Scientist: The target is a quercetin dioxygenase-like cupin family protein from Lonepinella, and the site spans several strands and neighbouring loops. The binder is a nanobody, with each chain numbered sequentially.

Target: MKKVLSLLAITTFALAHQAIAQESSPTTVKIETGTQAGKVLTEKGRVFVNQSGTVVHGFFKAGDKMKRHNHDGYELFFTVLKGKANIVLDDKETHPINAGEILYFNGKHFINADFPEETEVLISLIKE

Starting binder: EVQLVESGGGLVQAGGSLRLSCVASGITDSLFPMAWYRQPPGNERDWVATILADRTSYADSVKGRFTVSRDNAKNTLYLQMNSLEPEDTATYYCWDMSDFIWGQGTLVTVSS

Colleague: Every structure and binding effect here is a computed prediction, not a measurement. The starting binder is our reference until a candidate improves on it.

Scientist: The binder's Trp95, in CDR3, rests against target Met66 and His69. Does tryptophan 95 to threonine strengthen binding?

Colleague: No, predicted binding gets weaker. No reliable pose emerges, but threonine is probably too small to replace the indole's packing.

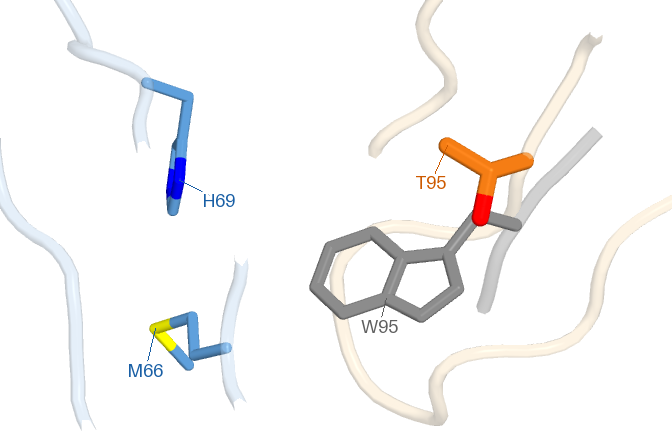
Tryptophan 95 to threonine near Met66 and His69, with the old side chain gray, the new one orange and target residues blue. Dashes in these pictures mark polar contacts in a single prediction; the discussion ignores those that don't recur across predictions.

Scientist: In CDR2, Leu52 touches target Thr54, Tyr74 and Leu125, while Ser57 hydrogen-bonds to target Asn70. Does leucine 52 to valine with serine 57 to glutamine make the binder stickier?

Colleague: No, it is modelled as less sticky, with uncertain placement. Valine may fall short, or glutamine may fit poorly.

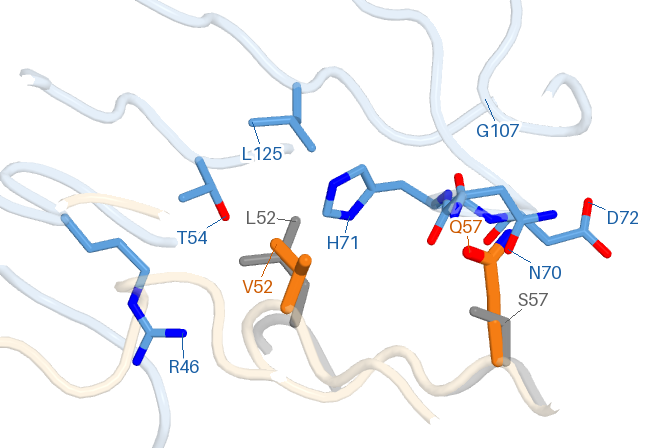
Leucine 52 to valine and serine 57 to glutamine, overlaid on the earlier pose near target Thr54, Asn70 and Leu125.

Scientist: Binder Leu31 grazes target Gly45 and Arg46, and Asp99 forms a salt bridge with target Lys44. Would leucine 31 to threonine with aspartate 99 to asparagine be a stronger or weaker candidate?

Colleague: Much weaker, the prediction suggests. Losing the charge or the leucine's hydrophobic surface could matter, but there is no dependable structure to consult.

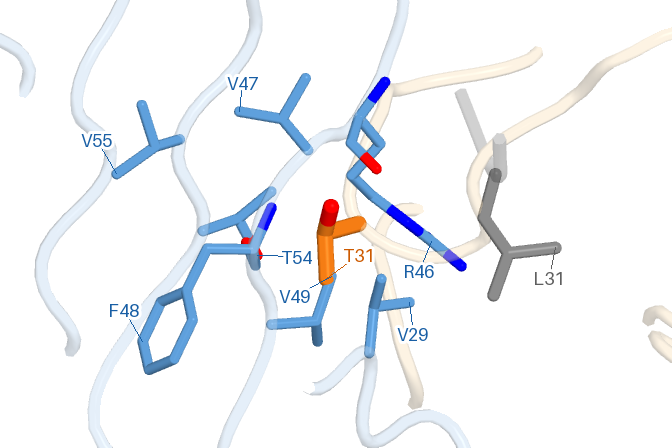
Leucine 31 to threonine, overlaid on the earlier pose near target Val29, Arg46 and Val49.

Scientist: Binder Arg55 hydrogen-bonds to the target's Gly73 backbone and lies against Tyr74 and Lys127. Binder Phe100 covers target Phe60 and Asp64 through Met66. Does arginine 55 to threonine with phenylalanine 100 to tyrosine strengthen binding?

Colleague: No, computed binding weakens, and the pose is unresolved. Threonine may miss the backbone bond, or tyrosine's hydroxyl may be awkward to bury.

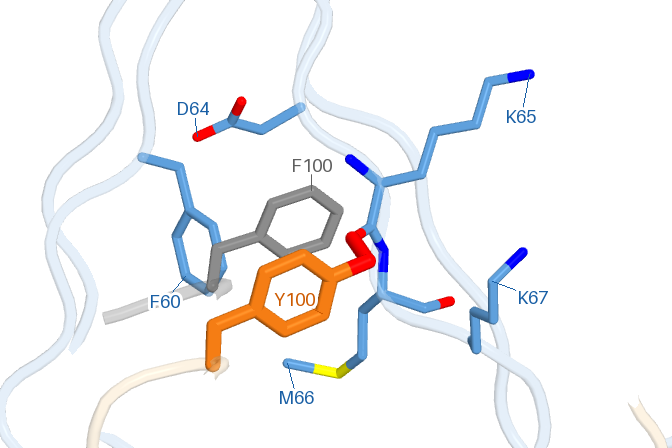
Phenylalanine 100 to tyrosine near target Phe60 and Met66.

Scientist: Arg55 also puts positive charge near the target's positive Lys127. Does arginine 55 to phenylalanine, with serine 57 to leucine at the Asn70 contact, make the binder stickier?

Colleague: No, less sticky in the prediction, with no trustworthy pose. Lost hydrogen bonds may outweigh any relief from repulsion.

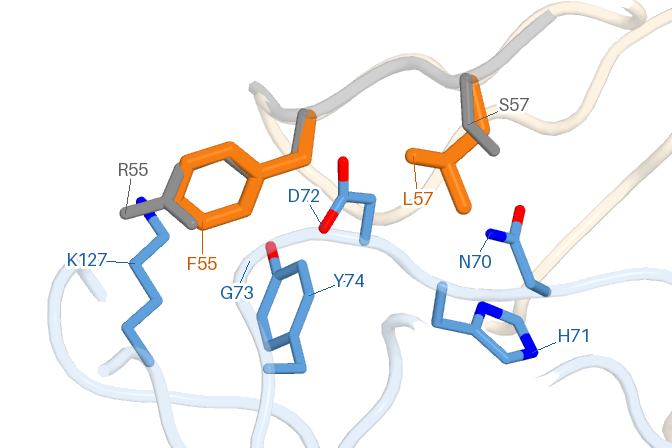
Arginine 55 to phenylalanine and serine 57 to leucine, overlaid on the earlier pose near target Asn70, Tyr74 and Lys127.

Scientist: Would phenylalanine 100 to leucine alone, facing target Phe60 and Met66, be stronger or weaker?

Colleague: Weaker, as modelled. Its contacts are uncertain, though branched leucine may have the wrong shape for this patch.

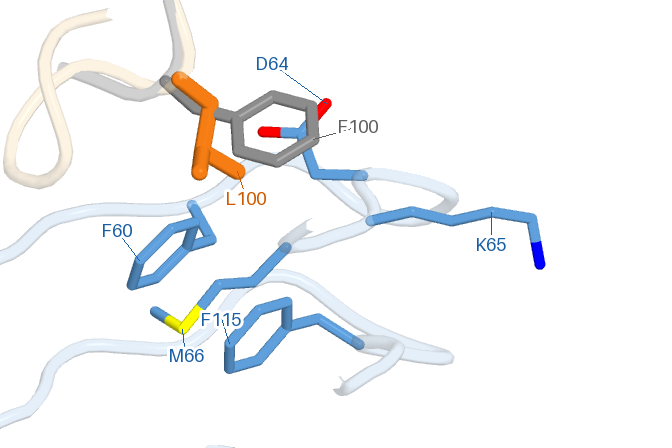
Phenylalanine 100 to leucine, overlaid on the earlier pose near target Phe60 and Met66.

Scientist: In CDR1, Phe32 just brushes target Arg46. Does phenylalanine 32 to tyrosine, with arginine 55 to serine at the Gly73 contact, strengthen binding?

Colleague: No, binding is expected to weaken, and the placement is unclear. Every candidate replacing Arg55 fares worse, hinting that it matters, but each carries another mutation.

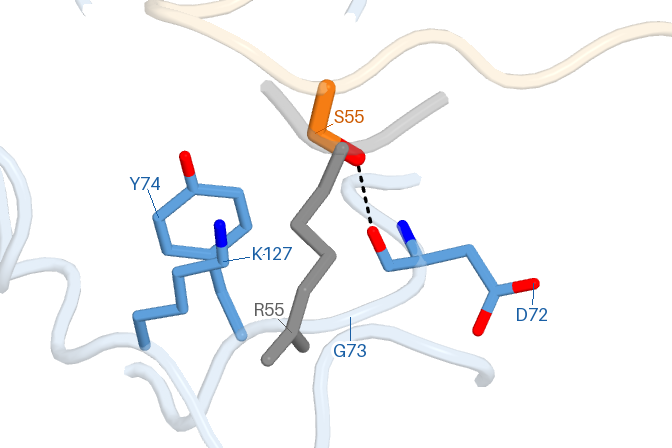
Arginine 55 to serine near target Gly73, Tyr74 and Lys127.

Scientist: Ala53 in CDR2 hardly reaches target Thr27, Val49 and Tyr74. Does alanine 53 to histidine make the binder stickier?

Colleague: Yes, it is predicted to be stickier and becomes the reference. Histidine meets target Val49, Gly53 and Lys127, and hydrogen-bonds to Tyr74 and the Asn50 backbone. The binder shifts, pulling Leu52 off target Thr54 and Leu125, but filling the space beside alanine apparently outweighs that.

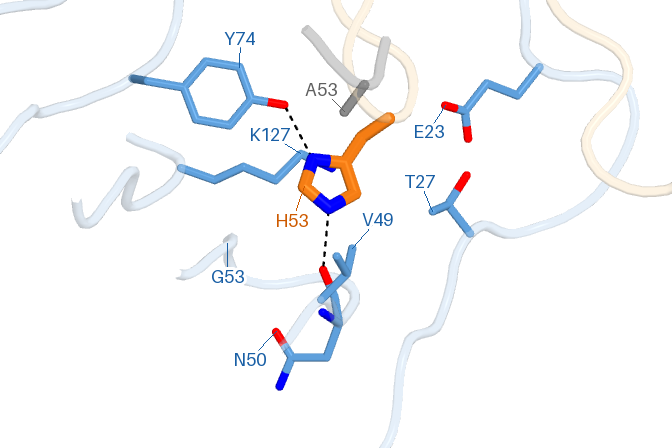
Alanine 53 to histidine near target Val49, Asn50 and Tyr74.

Scientist: Beside that histidine, binder Asp54 makes a salt bridge to target Lys127. Would histidine 53 to isoleucine with aspartate 54 to tryptophan be stronger or weaker?

Colleague: Far weaker by prediction, without a credible pose. Trading the salt bridge for a bulky ring is a plausible cause, though isoleucine may contribute.

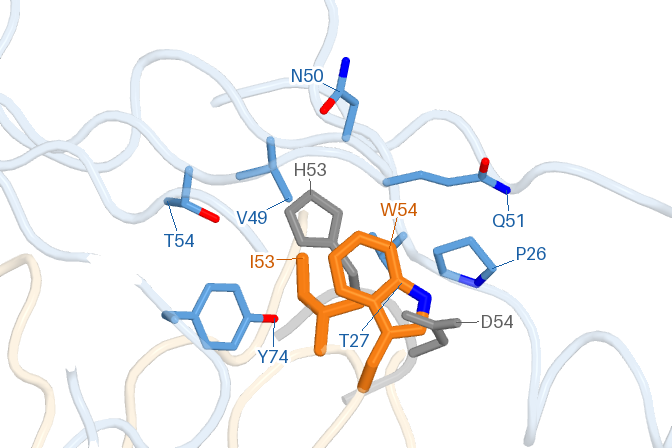
Histidine 53 to isoleucine and aspartate 54 to tryptophan near target Val49, Asn50 and Tyr74.

Scientist: In this reference, Phe32 presses against target Arg46. Does phenylalanine 32 to glycine strengthen binding?

Colleague: Yes, it greatly strengthens predicted binding, giving a new reference. Glycine scarcely touches Arg46, but the binder resettles: Leu52 regains target Thr54 and Leu125, and framework Trp47 reaches target Asn70. The ring probably obstructs a closer fit.

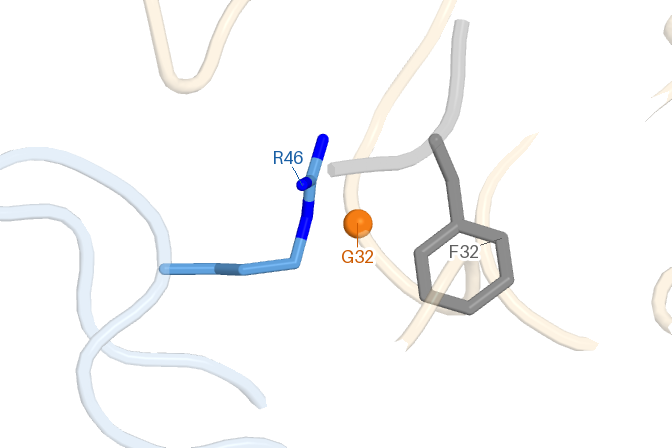
Phenylalanine 32 to glycine near target Arg46, with the old binder overlaid on the new pose.

Scientist: Binder Asp99 now only skims target Lys44, Gly45 and Arg46, while Phe100 contacts target Gly58, Phe60 and Met66. Does aspartate 99 to tyrosine with phenylalanine 100 to methionine make it stickier?

Colleague: Yes, stickier as computed, and both mutations join the reference. Tyrosine lies on Gly45, methionine keeps Phe60 and Met66, and the binder's Ser30 backbone gains a hydrogen bond to Arg46. Flexible methionine may suit the patch, and aspartate has little left to lose, but neither mutation is isolated.

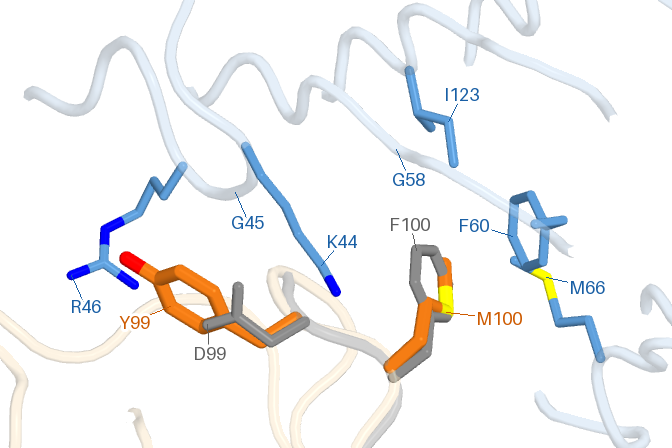
Aspartate 99 to tyrosine and phenylalanine 100 to methionine near target Gly45, Phe60 and Met66.

Scientist: Ser30 has that backbone bond, and binder Ser98 touches target Gly45, Arg46 and Val56. Would serine 30 to alanine with serine 98 to alanine be stronger or weaker?

Colleague: Neither; predicted binding seems equivalent, so the reference stays. Those contacts survive, suggesting neither hydroxyl is essential. Added packing against target Thr27, Thr28 and Val56 brings no clear benefit.

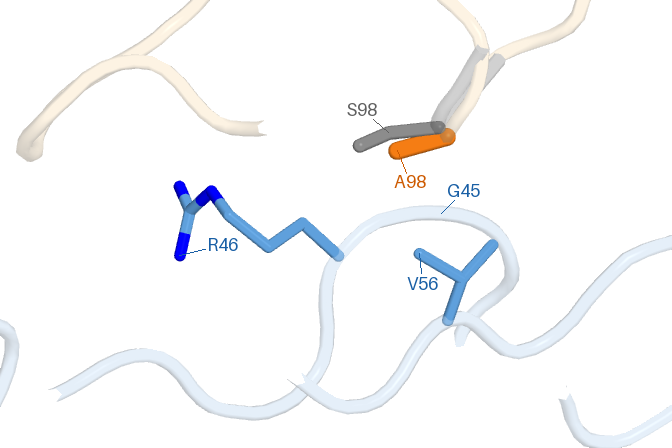
Serine 98 to alanine near target Gly45, Arg46 and Val56.

Scientist: Binder Gly32 grazes target Arg46, and Met100 sits on target Phe60 and Met66. Does glycine 32 to phenylalanine with methionine 100 to phenylalanine strengthen binding?

Colleague: No, modelled binding gets much weaker. Phe32 adds packing and a backbone hydrogen bond with Arg46, and Phe100 adds target Val56 and Gly58. However, the binder moves, and its Pro33 and Leu52 leave target Thr54. That again suggests obstruction at position 32, although both mutations may count.

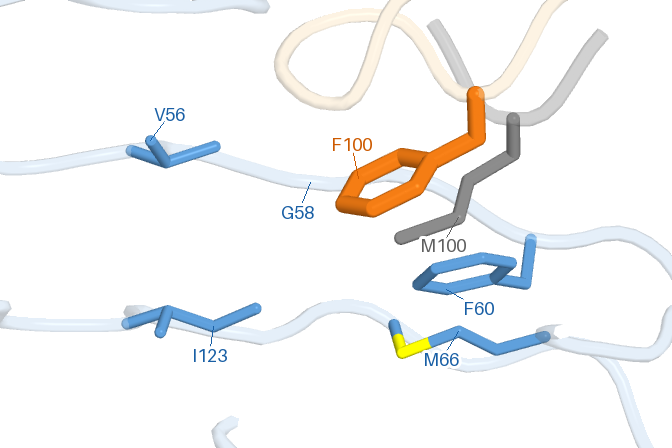
Methionine 100 to phenylalanine near target Val56, Gly58, Phe60 and Met66.

Scientist: Binder Ser30 bonds to target Arg46, and His53 to target Asn50 and Tyr74. Does serine 30 to leucine with histidine 53 to leucine make it stickier?

Colleague: Yes, stickier in the prediction, so this becomes the reference. Leu30 has no consistent contact, while Leu53 nestles among target Pro26, Val49, Gly53 and Tyr74. Binder Leu31 gains target Val49, and binder Pro33 and Met97 gain target Val56. Hydrophobic packing seems to repay the lost hydrogen bonds, though the credit belongs to the pair.

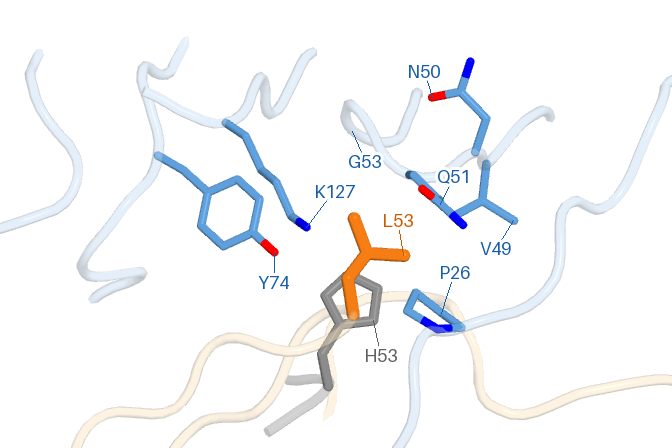
Histidine 53 to leucine near target Pro26, Val49 and Tyr74.

Scientist: Binder Ser57 still hydrogen-bonds to target Asn70. Would serine 57 to leucine alone be stronger or weaker?

Colleague: Weaker, the modelling suggests. Leucine touches target Asn70, His71 and Asp72, but the hydrogen bond disappears. Binder Trp47 also loses Asn70, and Pro33 loses target Thr54 and Val56, so the bulk probably disturbs the wider fit.

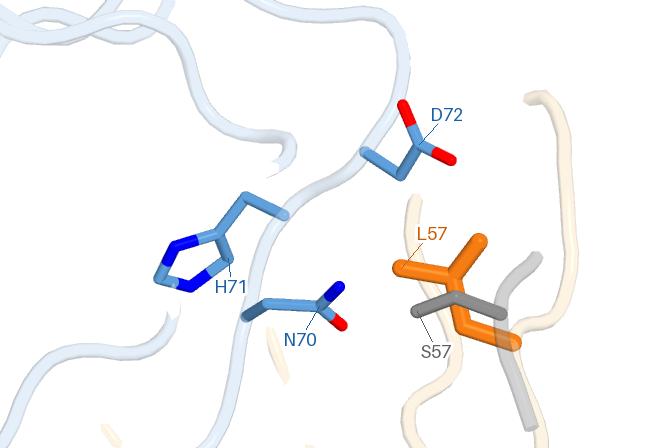
Serine 57 to leucine near target Asn70, His71 and Asp72.

Scientist: Binder Thr50 hydrogen-bonds to that same Asn70, through the target's backbone, and touches His71. Does threonine 50 to asparagine with serine 57 to arginine strengthen binding?

Colleague: No, predicted binding gets far weaker, although asparagine bonds to Asn70 and arginine forms a salt bridge with target Asp72. Binder Pro33, Trp47 and Leu53 each lose some packing, which may cost more than the new polar contacts provide.

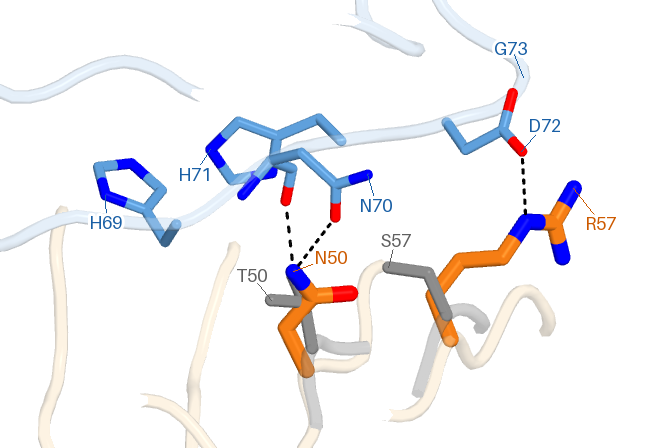
Threonine 50 to asparagine and serine 57 to arginine near target Asn70, His71 and Asp72.

Scientist: Which design is best overall?

Colleague: The one carrying Leu30, Gly32, Leu53, Tyr99 and Met100. It has a confidently modelled interface and is predicted to bind far better than the start.

Final binder: EVQLVESGGGLVQAGGSLRLSCVASGITDLLGPMAWYRQPPGNERDWVATILLDRTSYADSVKGRFTVSRDNAKNTLYLQMNSLEPEDTATYYCWDMSYMIWGQGTLVTVSS

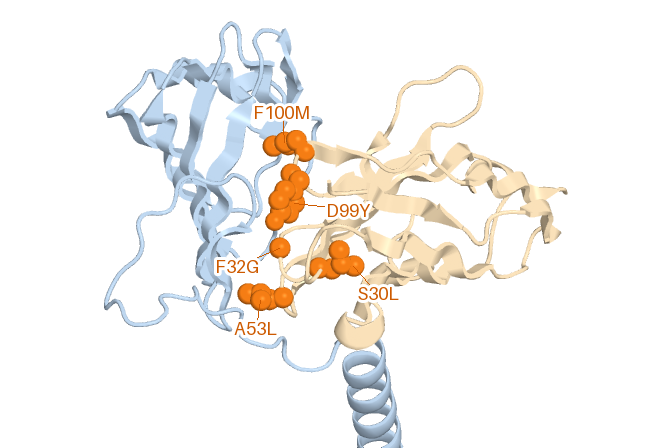
The final complex, with the target pale blue, the binder pale orange and side chains that differ from the start as orange spheres.

Scientist: What does this target want from a binder?

Colleague: The predictions favor hydrophobic side chains over the target's Val49, Val56, Tyr74 and Leu125, supplied by binder Leu31, Pro33, Leu52, Leu53 and Met97, with glycine at 32 apparently making room. In CDR3, they favor Trp95 against target Met66 and His69, and the Tyr99 and Met100 pair against target Gly45 and Phe60. The framework's aromatic Tyr37, Trp47 and Trp102 hold the target loop from Lys67 to Asn70.

They also favor keeping small, polar Thr50 and Ser57 beside target Asn70 and, less certainly, Asp54 opposite target Lys127 and Arg55 on target Gly73. They disfavor phenylalanine at binder position 32, bulk at 57, threonine at 95 and, at least in the starting design, leucine at 100. Above all, they argue against gaining a local contact at the expense of packing elsewhere.